Mutating a minibinder against a carboxymuconolactone decarboxylase-like protein

The starting design is a 94-residue minibinder that lays its second and third helices against a largely helical surface of its target, a carboxymuconolactone decarboxylase-like domain-containing protein from Arcobacteraceae.

Starting design: SELEEAYEDFMETADDFLDFLDDNEDDLPPLVVEIYRALVESGKRVLAAKVAAILSLQDAGIESSAVRAAARNTRRSMRSHVNFLKEAKARLAQ

Target: MTGEDLKAVKALKEISEDSSLSKREKHLVGLAVTLTLGCTVCSTRRFTEALEDDISKKELIDLSDFVAITSAGVISRTALSSWDDNNDEICTDGTCSVS

Modelled complex:
């Protein structure tokens, strides 16, 4: 374990302890991040902690729906922004501006 | 395509895992069943939405580097879920 790992752990603990977010809000935010990134191990641990803190399965599924639609939206909007920048596959056969 | 193949493998693995949980629910700790069921149901929702968005963009001819990166990352996530669920099933079956 590196010194950066120790500093990051301490920083996260301080942020959590001093946060204005409720315990429920922290669980939902943490899960939203890990579900978006696709970390199964991280998400499994966070589901365990959330269920132990009385967040219901229904709430977790509802959160997953919002994460799903938000993630799909980000993918779509990012692709459309790249479209205006004359991206490679818009040209399909190679060069559009500089080869 | 590699994305569609990974998605079909993930959905098959996820459904097989849910069937396993249903068949063994009385023999497993209730919290364990609840956690894994939530994991699978959440994964299906998020990954299905991402795949649908990527395929829609590809079908519209939008094949930017951003779409390729999203496809690669989503494919990797689906493979991670598949491996995790197969390992979890093997452990729970013991």
């Amino acid at each position: 374990m590196t010194g950066e790992d120790l500093k990051a752990v301490k920083a996260l603990k301080e942020i959590s302890e001093d946060s204005s977010l409720s315990k429920r809000e922290k669980h939902l935010v943490g899960l939203a991040v890990t579900l978006t990134l696709g970390c199964t191990v991280c998400s499994t641990r966070r589901f365990t902690e959330a269920l132990e803190d009385d967040i219901s399965k229904k709430e977790l599924i509802d959160l997953s729906d919002f994460v799903a639609i938000t993630s799909a939206g980000v993918i779509s909007r990012t692709a459309l922004s790249s479209w205006d920048d004359n991206n490679d596959e818009i040209c399909t056969d190679g060069t559009c501006s500089v080869s | 395509s590699e994305l569609e193949e990974a998605y079909e493998d993930f959905m098959e693995t996820a459904d097989d895992f849910l069937d396993f949980l249903d068949d063994n629910e009385d023999d497993l700790p209730p919290l364990v069943v609840e956690i894994y069921r939530a994991l699978v149901e959440s994964g299906k929702r998020v990954l299905a939405a991402k795949v649908a968005a990527i395929l829609s963009l590809q079908d519209a001819g939008i094949e930017s580097s951003a779409v390729r990166a999203a496809a690669r990352n989503t494919r990797r996530s689906m493979r991670s879920h598949v491996n995790f669920l197969k390992e979890a099933k093997a452990r729970l079956a013991q």

Target residues are always marked as such; all others belong to the binder. Helix 2 supplies most of the interface. A38, L39 and S42 gather around target F47, V46 rests on target V67 and A68, and R45 forms a salt bridge with target D65. From helix 3, H81 and F84 meet target T40.

Nothing here is measured in a lab: every structure and every effect is a computed prediction. Each mutation is made in, and compared with, the reference, meaning the best design so far.

1. Can S64N be made without losing binding? Yes, predicted binding improves greatly. In the loop between helices 2 and 3, S64 only grazes target A79, S82 and E89, whereas asparagine hydrogen-bonds to the backbone of target A79. The longer amide probably anchors the loop, outweighing losses elsewhere that include the salt bridge from E41 to target K57. This variant becomes the reference.

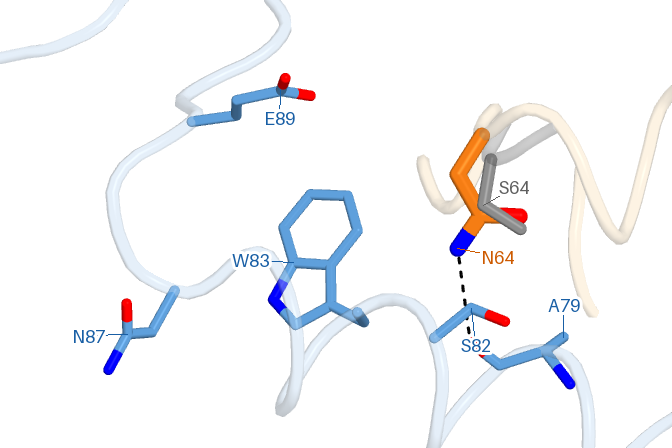
S64N near target A79, S82 and W83, with the old side chain in gray, the new one in orange and target residues in blue. In every panel, a dashed line is a polar contact in that particular model; a bond that most other predictions lack is treated as absent in the text.

2. Is binding lost with S42V? Yes, predicted binding declines sharply. On helix 2, serine sits against target L35 and F47. Valine keeps both and also presses on target S64, while L31 loses target L51. A branched side chain may be too bulky where the helices come this close.

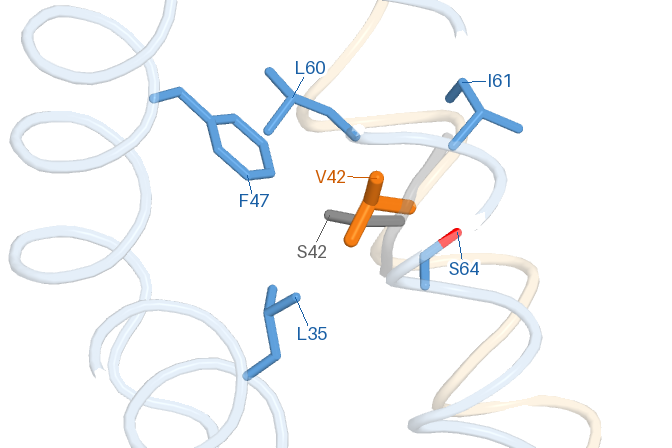
S42V beside target L35, F47 and S64.

3. Is I35H a gain, a loss or a wash? A large predicted loss. Isoleucine on helix 2 rests on target T48; histidine hydrogen-bonds to it and also reaches target T44. The added contacts do not explain the drop, though fitting the ring may shift the helix, since S42 loses target L35.

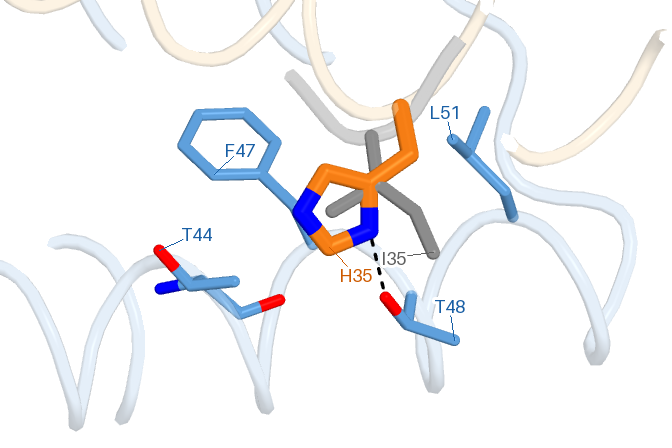
I35H with target T44, F47 and T48.

4. What is the verdict on A66L? Unfavorable: weaker binding is predicted. Alanine on helix 3 touches target T78, and leucine extends that contact to target S82. Nothing is visibly lost, so the contacts leave the decline unexplained.

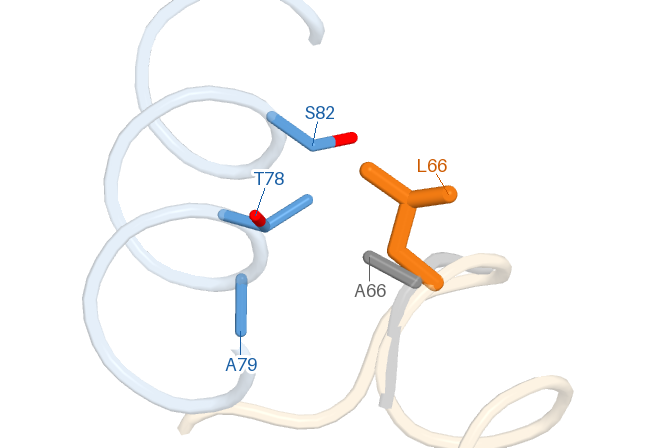
A66L with target T78, A79 and S82.

5. Is V46M safe for binding? No, binding is expected to drop steeply. Valine on helix 2 fits against target V67 and A68. Methionine also reaches target L35 and S71, but S42 and K50 lose their respective contacts with those residues. The longer chain seems to crowd out its neighbors.

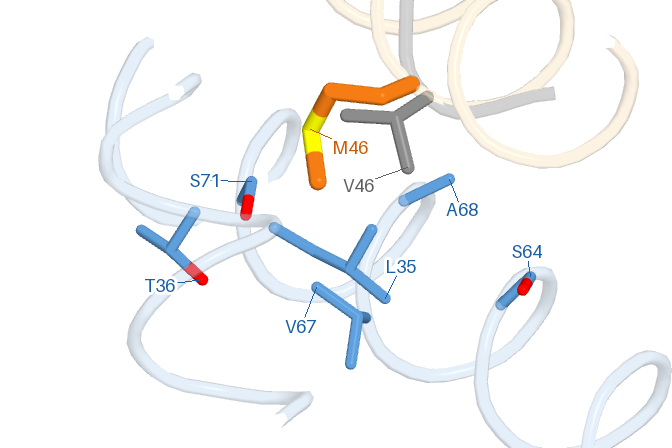
V46M among target L35, V67, A68 and S71.

6. Does I35Y cost binding? Yes, predicted binding falls far below the reference. Isoleucine lies against target T48, but with tyrosine the binder cannot be placed reliably. Taken with the histidine result, this suggests that the site has little room for a ring.

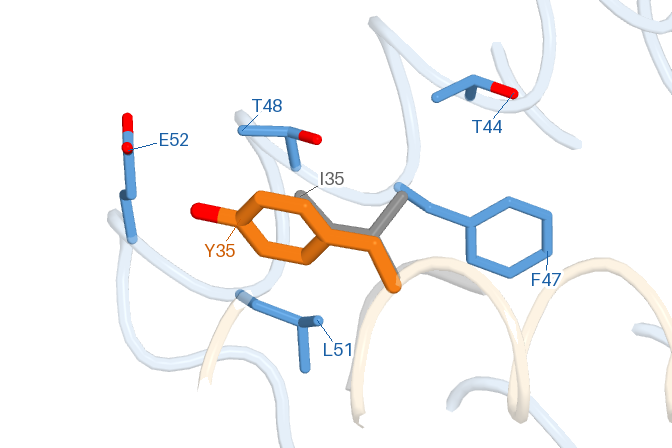
I35Y near target T44, T48 and L51.

7. Gain, loss or wash for H81S? A heavy loss in computed binding. Histidine on helix 3 covers target G38 and T40, and the serine variant yields no dependable bound structure. Serine is probably too short to replace the ring's packing surface.

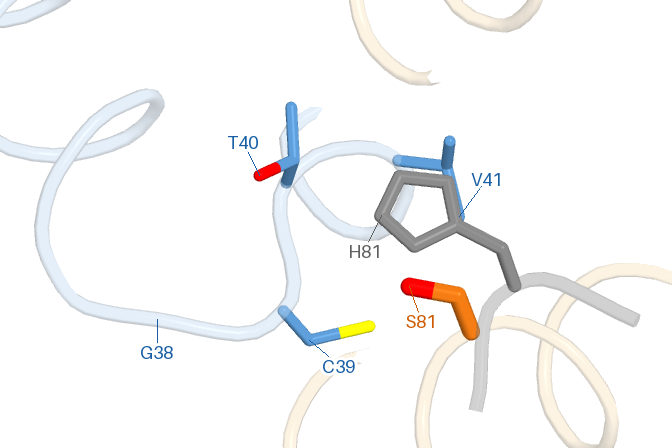
H81S near target G38, T40 and V41.

8. How does V46F fare? Unfavorably, with much weaker predicted binding. Valine's fit against target V67 and A68 gives way to an uncertain placement, so new contacts cannot be read. As with methionine, excess bulk is the likely cause.

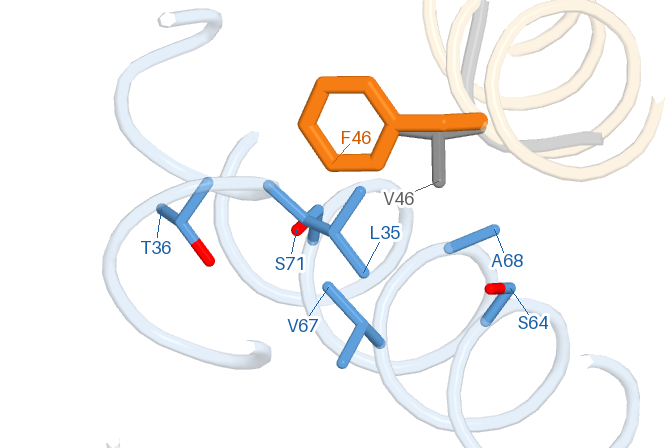
V46F with target L35, V67 and A68.

9. Can Y36L be made without a penalty? No, predicted binding drops. Neither tyrosine nor leucine at this helix 2 position holds a steady target contact here, and S42 even gains a hydrogen bond to target S64. The contacts offer no explanation, though tyrosine might support the binder's own fold.

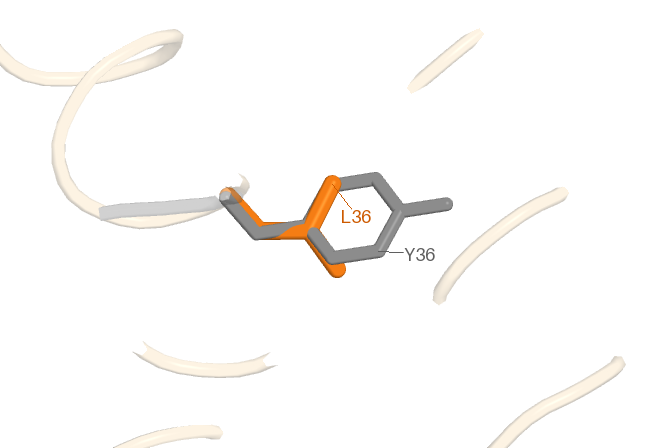
Y36L, with no target residue close enough to be drawn.

10. Is binding lost with N64D? Yes, a steep decline is predicted. Asparagine hydrogen-bonds to the backbone of target A79, while the aspartate variant has no trustworthy bound arrangement. Aspartate is similar in size but charged and unable to donate a hydrogen bond, so the loop probably needs a donor with more reach than serine.

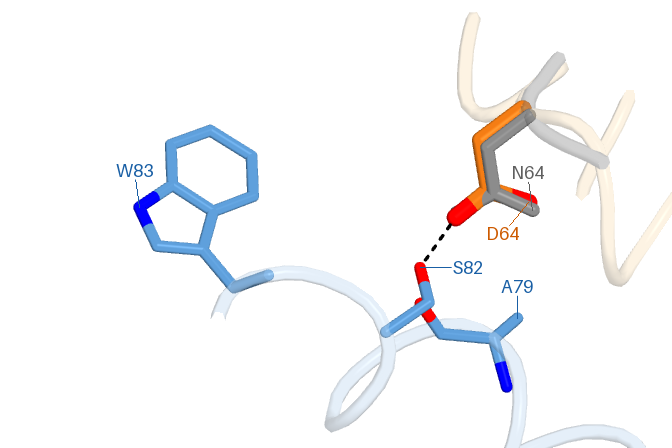
N64D near target A79, S82 and W83.

11. Does S42L come out as a gain, a loss or a wash? A large loss in modelled binding. Serine tucks against target L35 and F47, but leucine leaves the binder's position unresolved. Like valine, it appears to overfill a tight space.

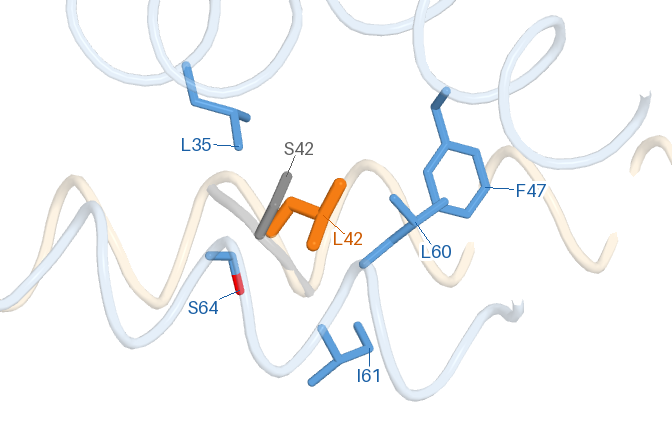
S42L beside target L35, F47 and I61.

12. What is the verdict on I54V? Indifferent: no real change is predicted. Both side chains only brush target I75 from helix 2, so trimming a methyl group plausibly matters little, despite some shifted contacts elsewhere. The reference keeps I54.

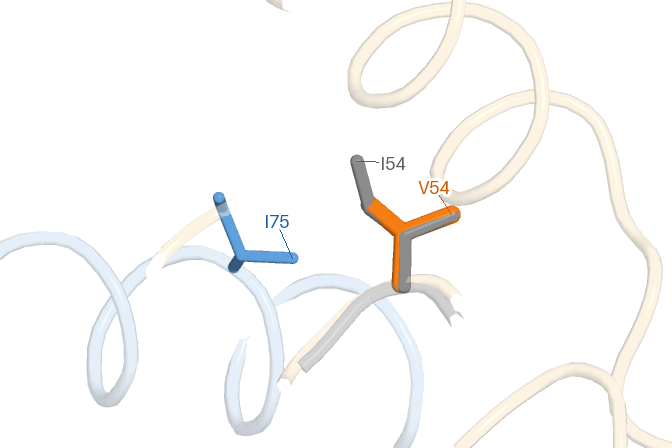
I54V with target I75.

13. Is R45M free of risk to binding? No, binding is expected to weaken. Arginine on helix 2 lies along target I61 and S64 and pairs with the negative charge of target D65. Methionine touches the same residues but cannot form the salt bridge, which likely accounts for the decline.

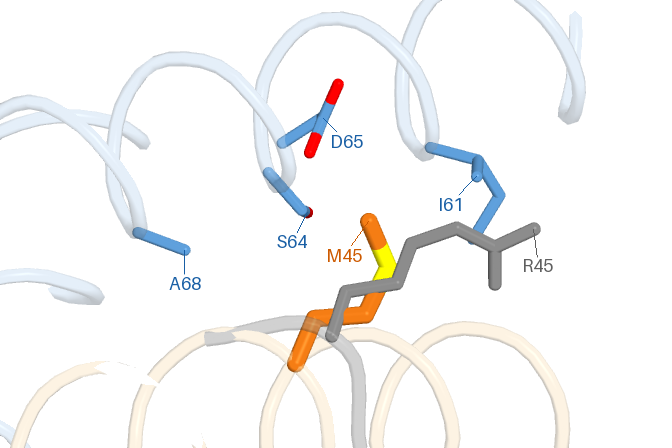
R45M with target I61, S64 and D65.

14. Does binding suffer with L39H? Yes, predicted binding declines. Leucine on helix 2 leans on target F47. Histidine retains that contact, touches target S43, and hydrogen-bonds to target T44 and the backbone of target T40. These bonds may not repay the cost of burying a polar ring in place of a hydrophobic chain.

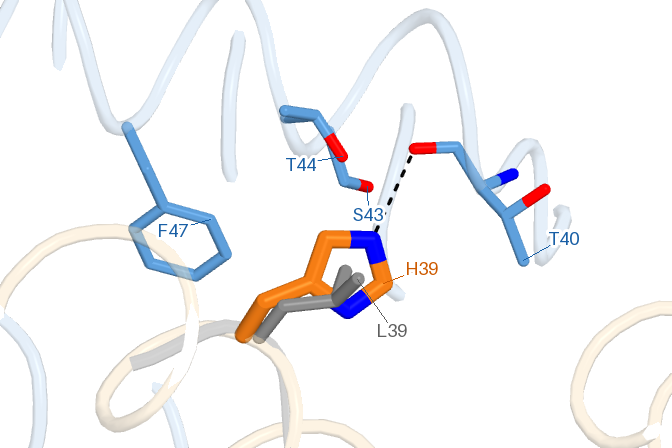
L39H among target T40, S43, T44 and F47.

15. Is K50M a gain, a loss or a wash? A predicted loss. Lysine on helix 2 runs past target S71 and I75 and hydrogen-bonds to the backbone of target T36. Methionine preserves the packing but lacks the amino group, suggesting that this bond matters.

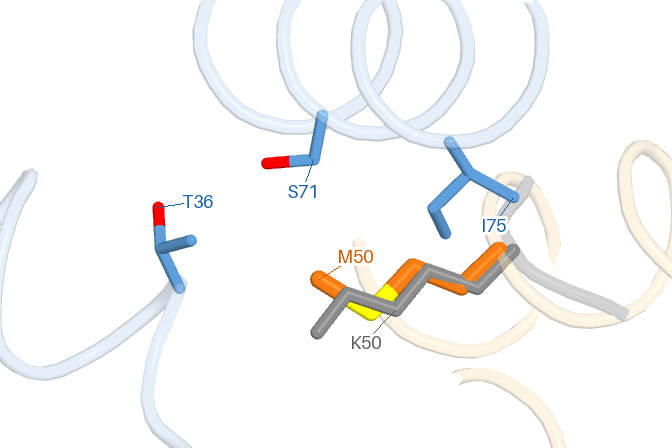
K50M with target T36, S71 and I75.

16. What is the verdict on S77N? Favorable: stronger binding is predicted. Serine on helix 3 hardly reaches target G38, whereas asparagine settles against it and hydrogen-bonds to the backbone of target L37. The longer side chain apparently bridges the gap to this target loop. S77N joins S64N in the reference.

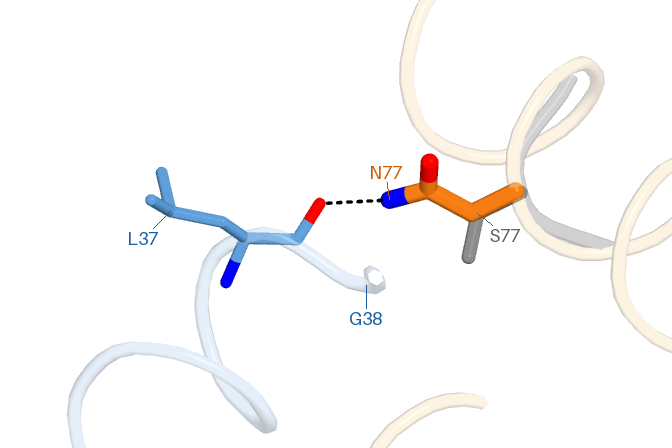
S77N beside target L37 and G38.

17. Can I35T be made without losing binding? Yes, binding is predicted to improve. Threonine keeps isoleucine's contact with target T48, adds a hydrogen bond to it and touches target T44. Nearby, L31 reaches target T48, Y36 meets target T44, and E34 forms a salt bridge with target K57. Histidine also bonds to target T48, so threonine's advantage probably lies in doing so compactly. I35T is carried into the reference.

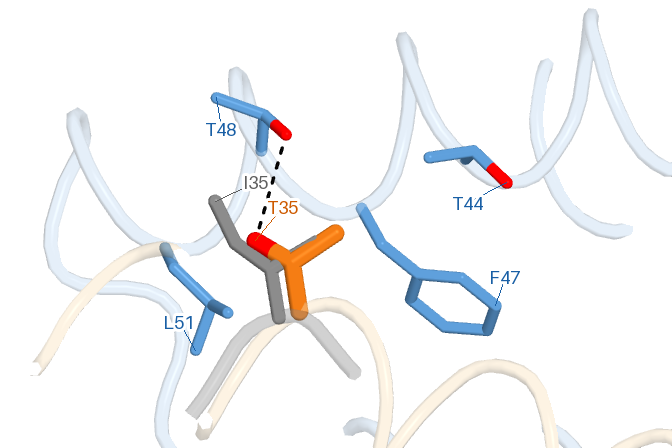
I35T with target T44, F47 and T48.

18. Is binding lost with S42A? No, predicted binding is preserved. Alanine meets target L35 and F47 just as serine does. Given the valine and leucine results, small size seems to matter more than the hydroxyl. The reference keeps S42.

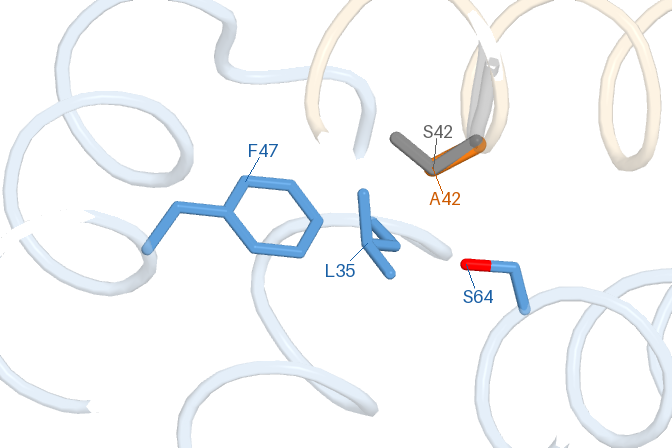
S42A beside target L35, F47 and S64.

19. Gain, loss or wash for E63K? A predicted wash. This loop glutamate only skims target W83 and D88, and lysine makes no lasting contact. The position is probably exposed enough to tolerate a charge reversal. The reference is unchanged.

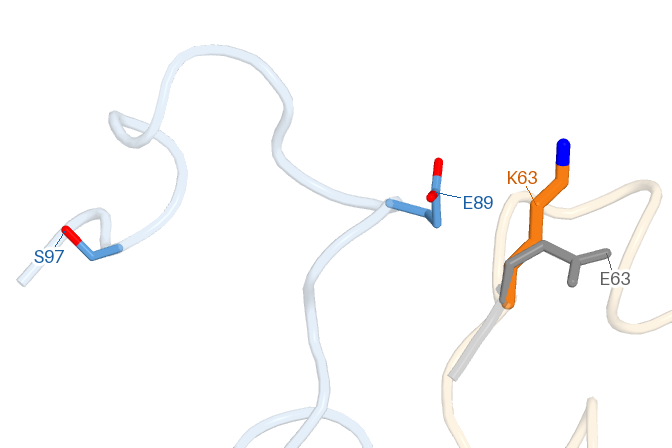
E63K with target E89 and S97.

The best design overall carries S64N, S77N and I35T. Its predicted binding is far better than that of the starting design, and its interface is modelled with confidence.

Final design: SELEEAYEDFMETADDFLDFLDDNEDDLPPLVVETYRALVESGKRVLAAKVAAILSLQDAGIENSAVRAAARNTRRNMRSHVNFLKEAKARLAQ

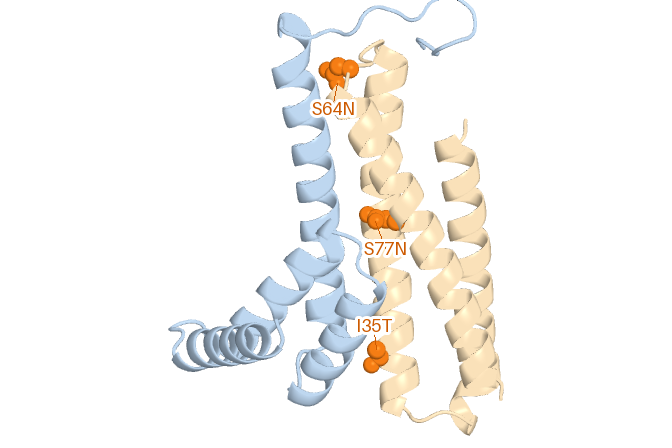
The final complex, with the target in pale blue, the binder in pale orange and the side chains that differ from the start as orange spheres.

Against this target, the predictions favor a closely fitting helix 2 with compact side chains at its center: threonine at 35 against target T44 and T48, serine or alanine at 42 against target L35 and F47, and valine at 46 against target V67 and A68. Leucine is preferred to histidine at 39, beside target F47. Around this core, they favor polar groups long enough to reach a partner: R45 for the charge of target D65, and K50, N64 and N77 for the backbone of target T36, A79 and L37, respectively. H81, over target T40, is worth keeping, as is Y36, while the peripheral positions 54 and 63 tolerate the mutations tried.

The predictions argue against rings at 35, added bulk at 42, 46 or 66, aspartate at 64, and methionine in place of the charged side chains at 45 and 50. Several variants touch more of the target yet are predicted to bind less well, so a new contact seems to help only when the side chain fits the space.